# Side-chain swaps in a minibinder against a Pseudonocardia DUF4188 domain-containing protein

Target sequence: MTTRPGTRPAAGDICVAVVRSALGTTRLFVSGAFARPAGLIGRRLRSDDGSRSTVFRETALRGRPPSDPVVLVVRFRLRWVGRSRWAHAVFRATCGLSTPLFAGFPGFVTKLWLADPWTGVYRGVYEWDGAERAEWYAARLTRVLALVSVRGSISHVVVEGLDRGRFVDGGLPLPGGTPSERRAS

Starting binder sequence: QDRFSRKEQFEFAREVYNAALTLLKRVEKAKEDGDEEEEEEIEDELIEAILRIMIRHIASALR

Modelled complex:
Amino acid sequence: MTTRPGTRPAAGDICVAVVRSALGTTRLFVSGAFARPAGLIGRRLRSDDGSRSTVFRETALRGRPPSDPVVLVVRFRLRWVGRSRWAHAVFRATCGLSTPLFAGFPGFVTKLWLADPWTGVYRGVYEWDGAERAEWYAARLTRVLALVSVRGSISHVVVEGLDRGRFVDGGLPLPGGTPSERRAS
Amino acid sequence: QDRFSRKEQFEFAREVYNAALTLLKRVEKAKEDGDEEEEEEIEDELIEAILRIMIRHIASALR
């Protein structure tokens, strides 16, 4: 897929993208394409800033491994909820509602949903088929997260040429995503 | 664990789809007119609509 040089994502692309993802997700539900894995729930993953996050949900599509696997790691902290354990528990229990906003996009394979209860930071560890698709999604996700996240808390990294197994089973730290401290080193 | 069933996610998806559809005509006109400021306003309006739909589902589930 070719993107035009110098063009910011067109504002109307989000409307089309949302329509496309909602339709795609509905088709996936009807066809039984969602796997229901639970083996990684409770798993703790390290980030390159030294923090740890716990997997609390997994979303996965059935099928063969991607031909051009990449891992997208998104980090954010929710605005307004502060340290409220109740508010964070409500978020974790309800965030799955957002599945139609990503699962129907081309190239989505899996998502691990992570929480760090110490810091209140959330991470999404996605597998995508193709870096261009992952970046396309990340740009739009950032616009949505900006309305609900602490200012400056949103970051993402796309790691090419590997799948999530390098982080889950291989011990590679998740890119931490605090742009000013860990990544500047 | 997950508060929402597949049925509820489907209902959410349909409502979001309808919200996006109601804005597509305005987006097309804004693009024809070269009105980038209107395009951004429409995008913000959609994002806010998605948030309102999400909050309504969450509030209903908590009652």

All structures and outcomes described here are model predictions, and none has been measured experimentally.

## 1. R3V+F12M

The binder with R3V+F12M is predicted to underperform the parent sequence by a wide margin. In the parent, binder R3 lies against target A93 and T94 and shares a backbone hydrogen bond with A93, while binder F12 rests on the target's nonpolar L97, P100 and L101. The variant cannot be placed reliably. Flexible methionine may replace a flat ring poorly, but either swap could be responsible.

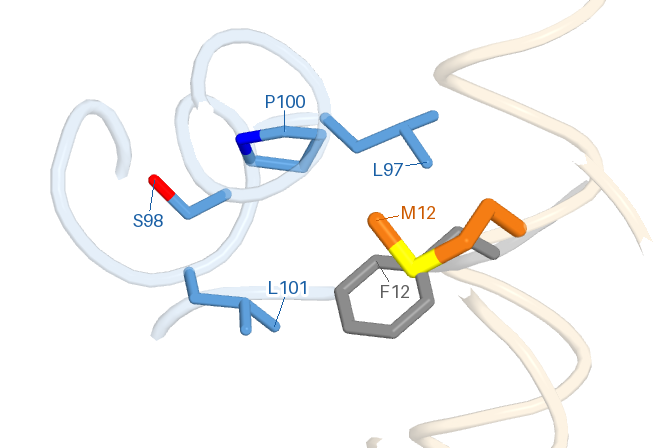
F12M near target L97, S98, P100 and L101, with the old side chain gray, the new one orange and target residues blue. Here and below, any dashes link polar atoms that lie close in one sampled model; the text counts only contacts that most of the models share.

## 2. R6K+L51F

Under R6K+L51F, predicted binding worsens. Binder K6 keeps the arginine's contact with target F29, and F51 reaches target L147 as well as V148. However, binder I47 loses L147 and binder D2 no longer rests against target R57. The larger ring may displace its neighbor I47, though this pair does not isolate it.

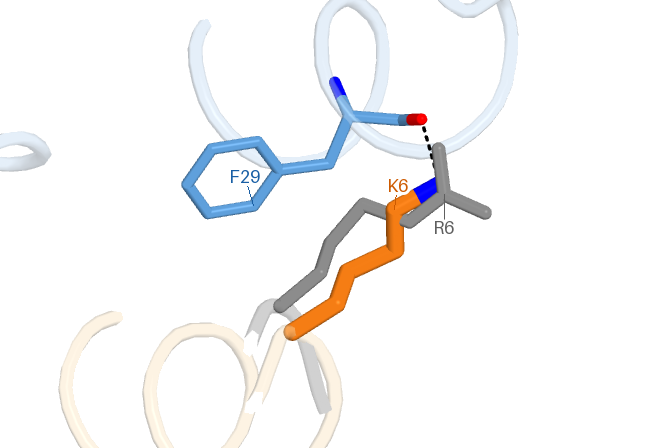
R6K beside target F29.

## 3. A20G

With A20G installed, the design is expected to be an equivalent binder. Binder A20, in the first helix, sits against target V18, whereas glycine only grazes target V19. The methyl group seems to contribute little, and the parent sequence stays unchanged.

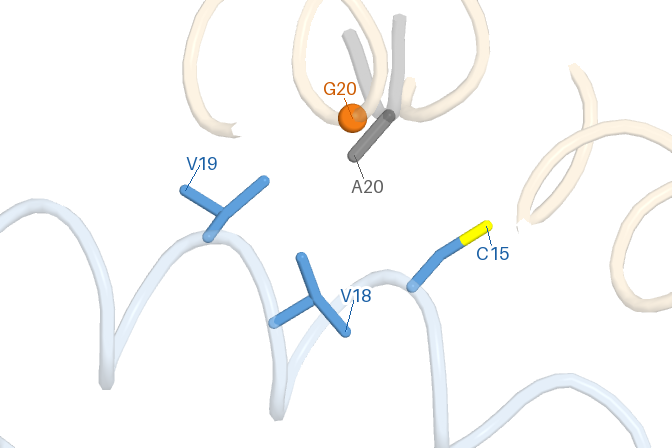
A20G with target C15, V18 and V19.

## 4. E40Q+H57V

E40Q+H57V sharply weakens predicted affinity for the target. Both positions lie in the binder's second helix, where E40 forms a salt bridge with target R8 and H57 leans on target L97. No dependable complex emerges. Glutamine removes a charge, and valine is shorter and less suited to a helix, so either could do harm.

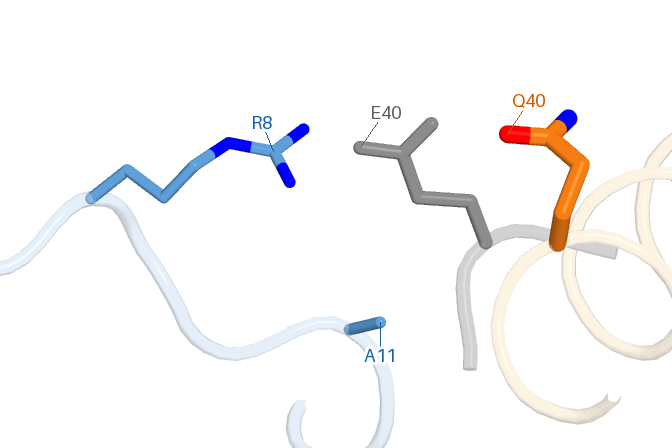
E40Q, laid onto the earlier design's pose, near target R8 and A11.

## 5. N18I+K31E

The N18I+K31E variant's computed affinity sinks far below that of the parent sequence. Binder N18 has no consistent partner on the target, and binder K31 touches target G12. The variant's placement is uncertain, and these sparse contacts do not explain so large a loss.

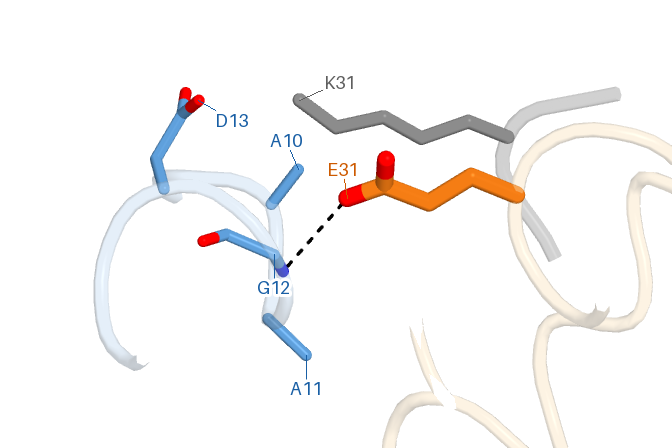
K31E with target A10, A11, G12 and D13.

## 6. L24F+E43R

In this model, L24F+E43R appears to leave the binder much worse at binding the target. Binder L24 meets target C15, while binder E43 lies against target A11 and I14 and pairs with R143. The variant finds no convincing binding position. Arginine at 43 would turn an attraction to R143 into repulsion, although the added bulk at 24 may also matter.

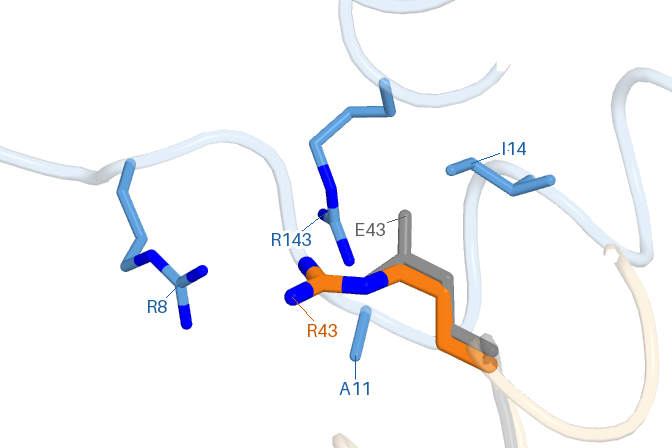
E43R, laid onto the earlier design's pose, near target R8, A11, I14 and R143.

## 7. D2E+L24F

The binder with D2E+L24F is expected to fall far short of the parent sequence. Binder D2 forms a salt bridge with target R57, and glutamate preserves its charge, yet the complex is again unresolved. Both variants carrying L24F fare badly, which suggests too little room for a ring beside target C15, though the swap is never tested alone.

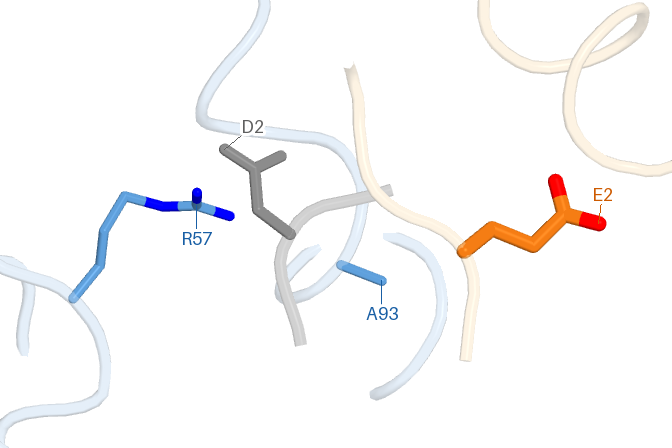
D2E, laid onto the earlier design's pose, near target R57 and A93.

## 8. R3P+L21K

For R3P+L21K, modelled binding worsens. Binder P3 still touches target A93 but loses both the backbone hydrogen bond and the contact with T94, perhaps because proline constrains the loop. Binder position 21 only brushes target V19, as leucine or lysine. Elsewhere, binder L23 gains target C15 and binder M54 loses target S98.

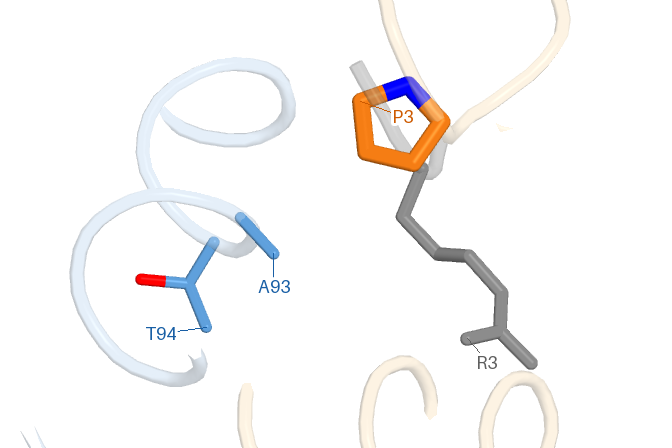
R3P beside target A93 and T94.

## 9. R3Q+E40H

With R3Q+E40H installed, the design is predicted to be an inferior binder. Binder Q3 has no lasting hold on the target. Binder H40 trades the salt bridge to target R8 for simple contact and a hydrogen bond to target R143. Binder D2 and F12 also loosen from target R57 and L101, respectively. Every replacement of R3 accompanies a loss, hinting that arginine helps seat the loop, but each comes with a second swap.

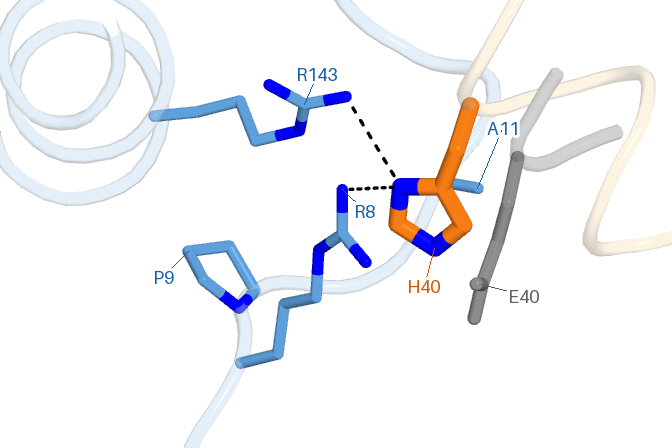
E40H with target R8, P9, A11 and R143.

## 10. R6E+I58V

R6E+I58V greatly weakens the affinity computed for the target. In the parent sequence, binder R6 lies along target F29, and binder I58, near the end of the second helix, meets target T94. One swap reverses a charge and the other trims a methyl group. The variant has no trustworthy pose to tell their effects apart.

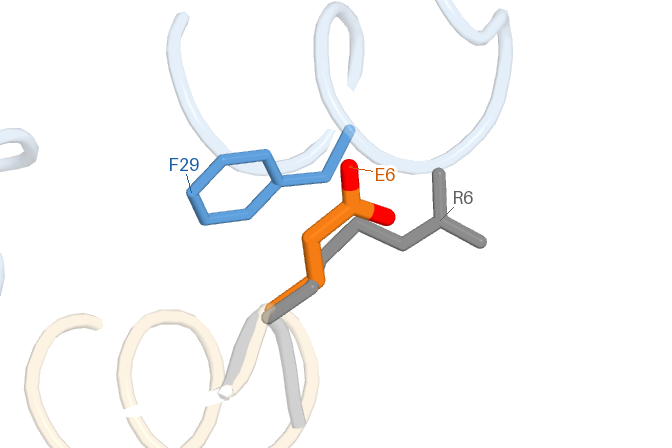
R6E beside target F29.

## 11. R6E+E8D

The R6E+E8D variant's predicted affinity stays about level with the parent sequence, which is retained. Binder E6 still touches target F29, and binder position 8 remains marginal to target L97. Binder D2 gains a salt bridge to target R36 while easing away from R57, and binder L24 loses target C15. Since R6E is tolerated here, I58V becomes the likelier cause of the previous round's loss.

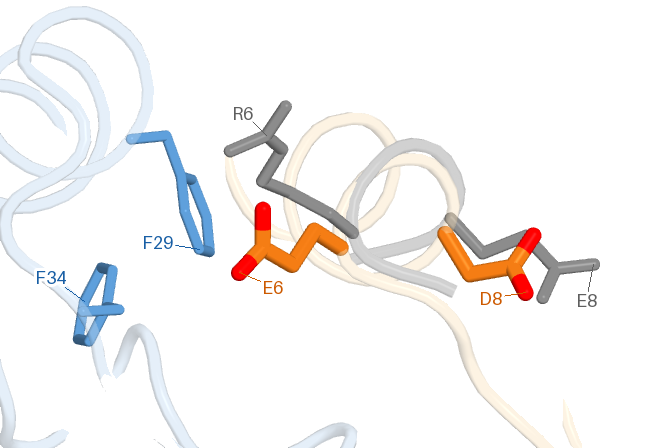
R6E+E8D with target F29 and F34.

## 12. A20F

In this model, A20F appears to make the binder much poorer at binding the target. Binder A20 faces target V18, and with phenylalanine there the model finds no reliable complex. Given that glycine is tolerated, the likely explanation is steric: the helix passes too close to the target to admit a ring.

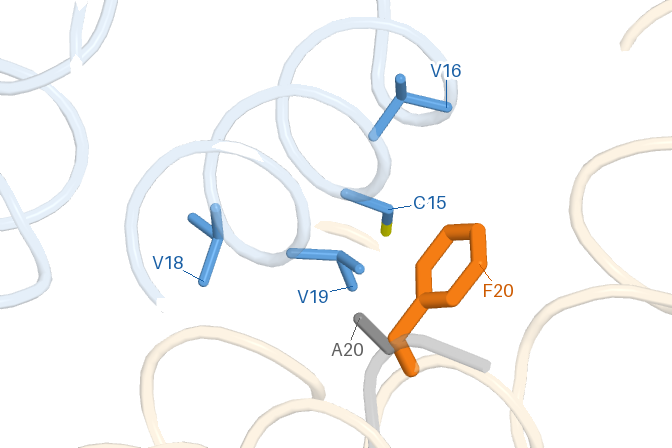
A20F with target C15, V16, V18 and V19.

## 13. D44E+L46F

The binder with D44E+L46F is predicted to outbind the parent sequence, and it becomes the new parent. Binder F46 covers target I14, C15 and V18, as leucine did, and its broader ring may fill this nonpolar patch more fully. Binder E44 only skims target R143, with which aspartate formed a salt bridge.

The first helix also changes partners. Binder Q9 gains target G96 and L97, F10 moves from target T26 to T25, and F12 loses target P100 and L101. Neither swap can be credited separately.

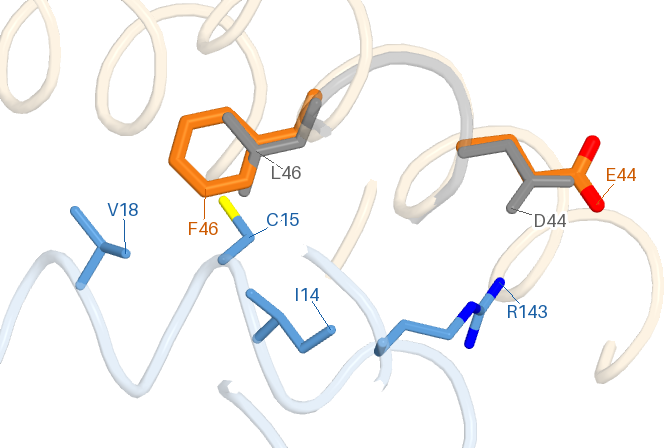
D44E+L46F with target I14, C15, V18 and R143.

## 14. L23S+E40D

With L23S+E40D, predicted binding improves, and both swaps are carried forward. Binder position 23 scarcely reaches target C15 before or after. Binder E40 pairs with target R143 in the current parent, whereas the shorter D40 pairs with target R8, so an acid still faces an arginine. Binder R6 and Q9 regain target F29 and binder F12 recovers target P100, while Q9 leaves L97 and P100 and binder F10 leaves T25. The gain may reflect this resettling as much as either side chain.

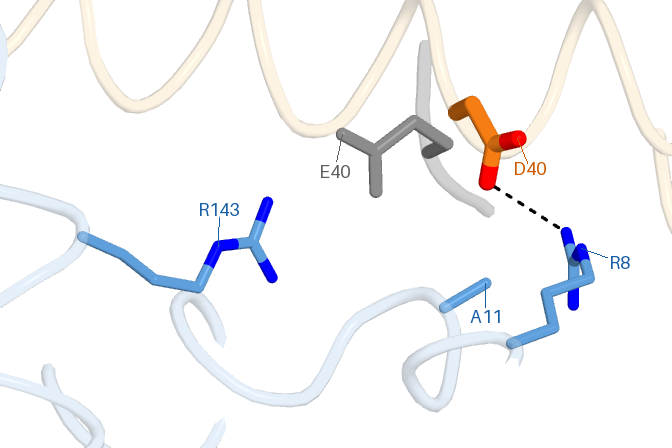
E40D with target R8, A11 and R143.

## 15. Y17F

With Y17F installed, the model expects a binder on a par with the parent sequence. Either ring at binder position 17 rests on target V19 and L23, and binder L51 picks up target V148. The hydroxyl seems dispensable on this nonpolar surface. The swap is not kept.

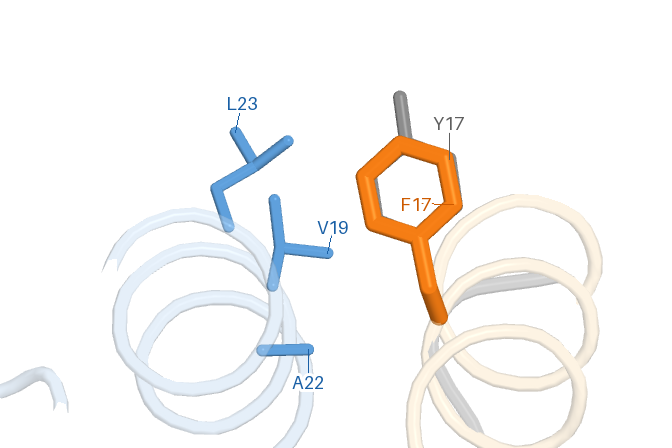
Y17F with target V19, A22 and L23.

## 16. I47T

I47T severely weakens predicted affinity for the target. Binder I47 spans target I14 and L147, but threonine reaches only I14. Binder E44 loses the salt bridge it makes to target R143 in this parent, and binder V27 loses target A11, although binder L51 gains target V148. A smaller, polar side chain probably leaves a hydrophobic gap poorly filled.

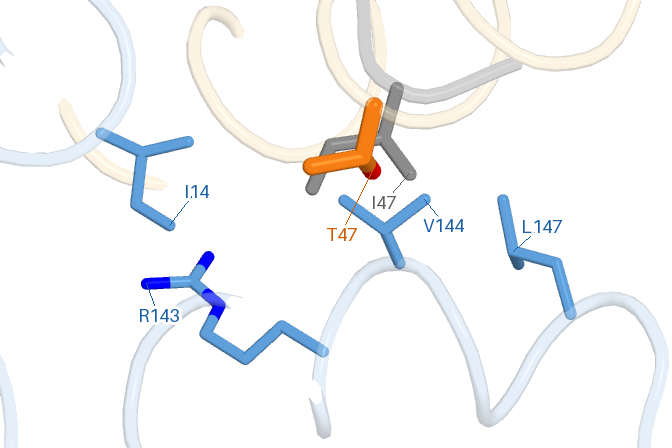
I47T with target I14, R143, V144 and L147.

## 17. E44P

The E44P variant's modelled affinity drops far below that of the parent sequence. The bridge from binder E44 to target R143 is no longer possible, and no credible complex forms. Because round 13 improves even as that bridge fades, proline's disruption of the second helix is a likelier cause than the lost charge.

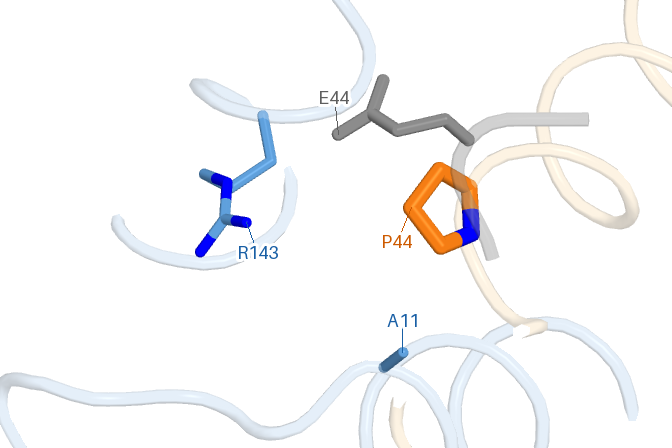
E44P near target A11 and R143.

## 18. F10L

In this model, F10L appears to leave the binder better at binding the target, and the swap is kept. Binder L10 touches target T26 and F29, just as phenylalanine does, so the contacts alone do not explain the gain. Leucine may fit this surface more comfortably or better support the first helix.

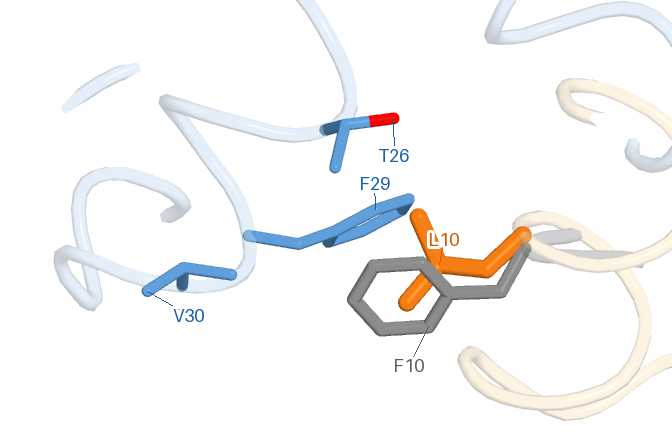
F10L with target T26, F29 and V30.

## The resulting design and what the predictions favor

The best design carries F10L+L23S+E40D+D44E+L46F. It is predicted to bind far better than the starting sequence, with a confidently modelled interface.

Final binder sequence: QDRFSRKEQLEFAREVYNAALTSLKRVEKAKEDGDEEEEDEIEEEFIEAILRIMIRHIASALR

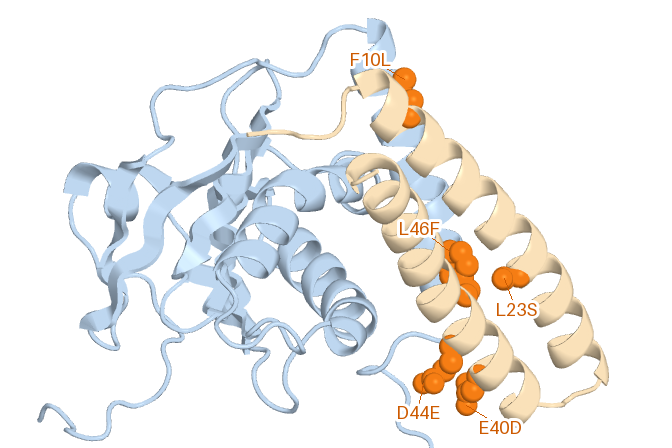
The whole final complex, with the target pale blue, the binder pale orange and side chains that differ from the start as orange spheres.

The predictions favor nonpolar side chains of well-matched size along both binder helices. Position 47 needs a substantial hydrophobic residue, with isoleucine reaching target I14, R143, V144 and L147 in the final model. Phenylalanine suits 46, against target I14, C15 and V18, and leucine is preferred at 10, against T26 and F29. Position 17 accepts tyrosine or phenylalanine, while 20 should stay small. Paired swaps more tentatively support keeping binder F12 on target L97, P100 and L101, binder L24 on C15 and binder I58 on T94.

Around these contacts, the models favor acids facing the target's arginines. Binder D2 pairs with target R57, and binder E43 pairs with R143 while hydrogen bonding to the backbone of target G12, D13 and I14. The acids at 40 and 44 shift between models and make no steady contact in the final one, so their bridges look less essential. Binder R3, whose backbone bonds to target A93, appears worth preserving.

The clearest things to avoid are a ring at 20, threonine at 47 and proline at 44. On weaker evidence, the predictions also disfavor a ring at 24, a positive charge at 43 and a shorter side chain at 58.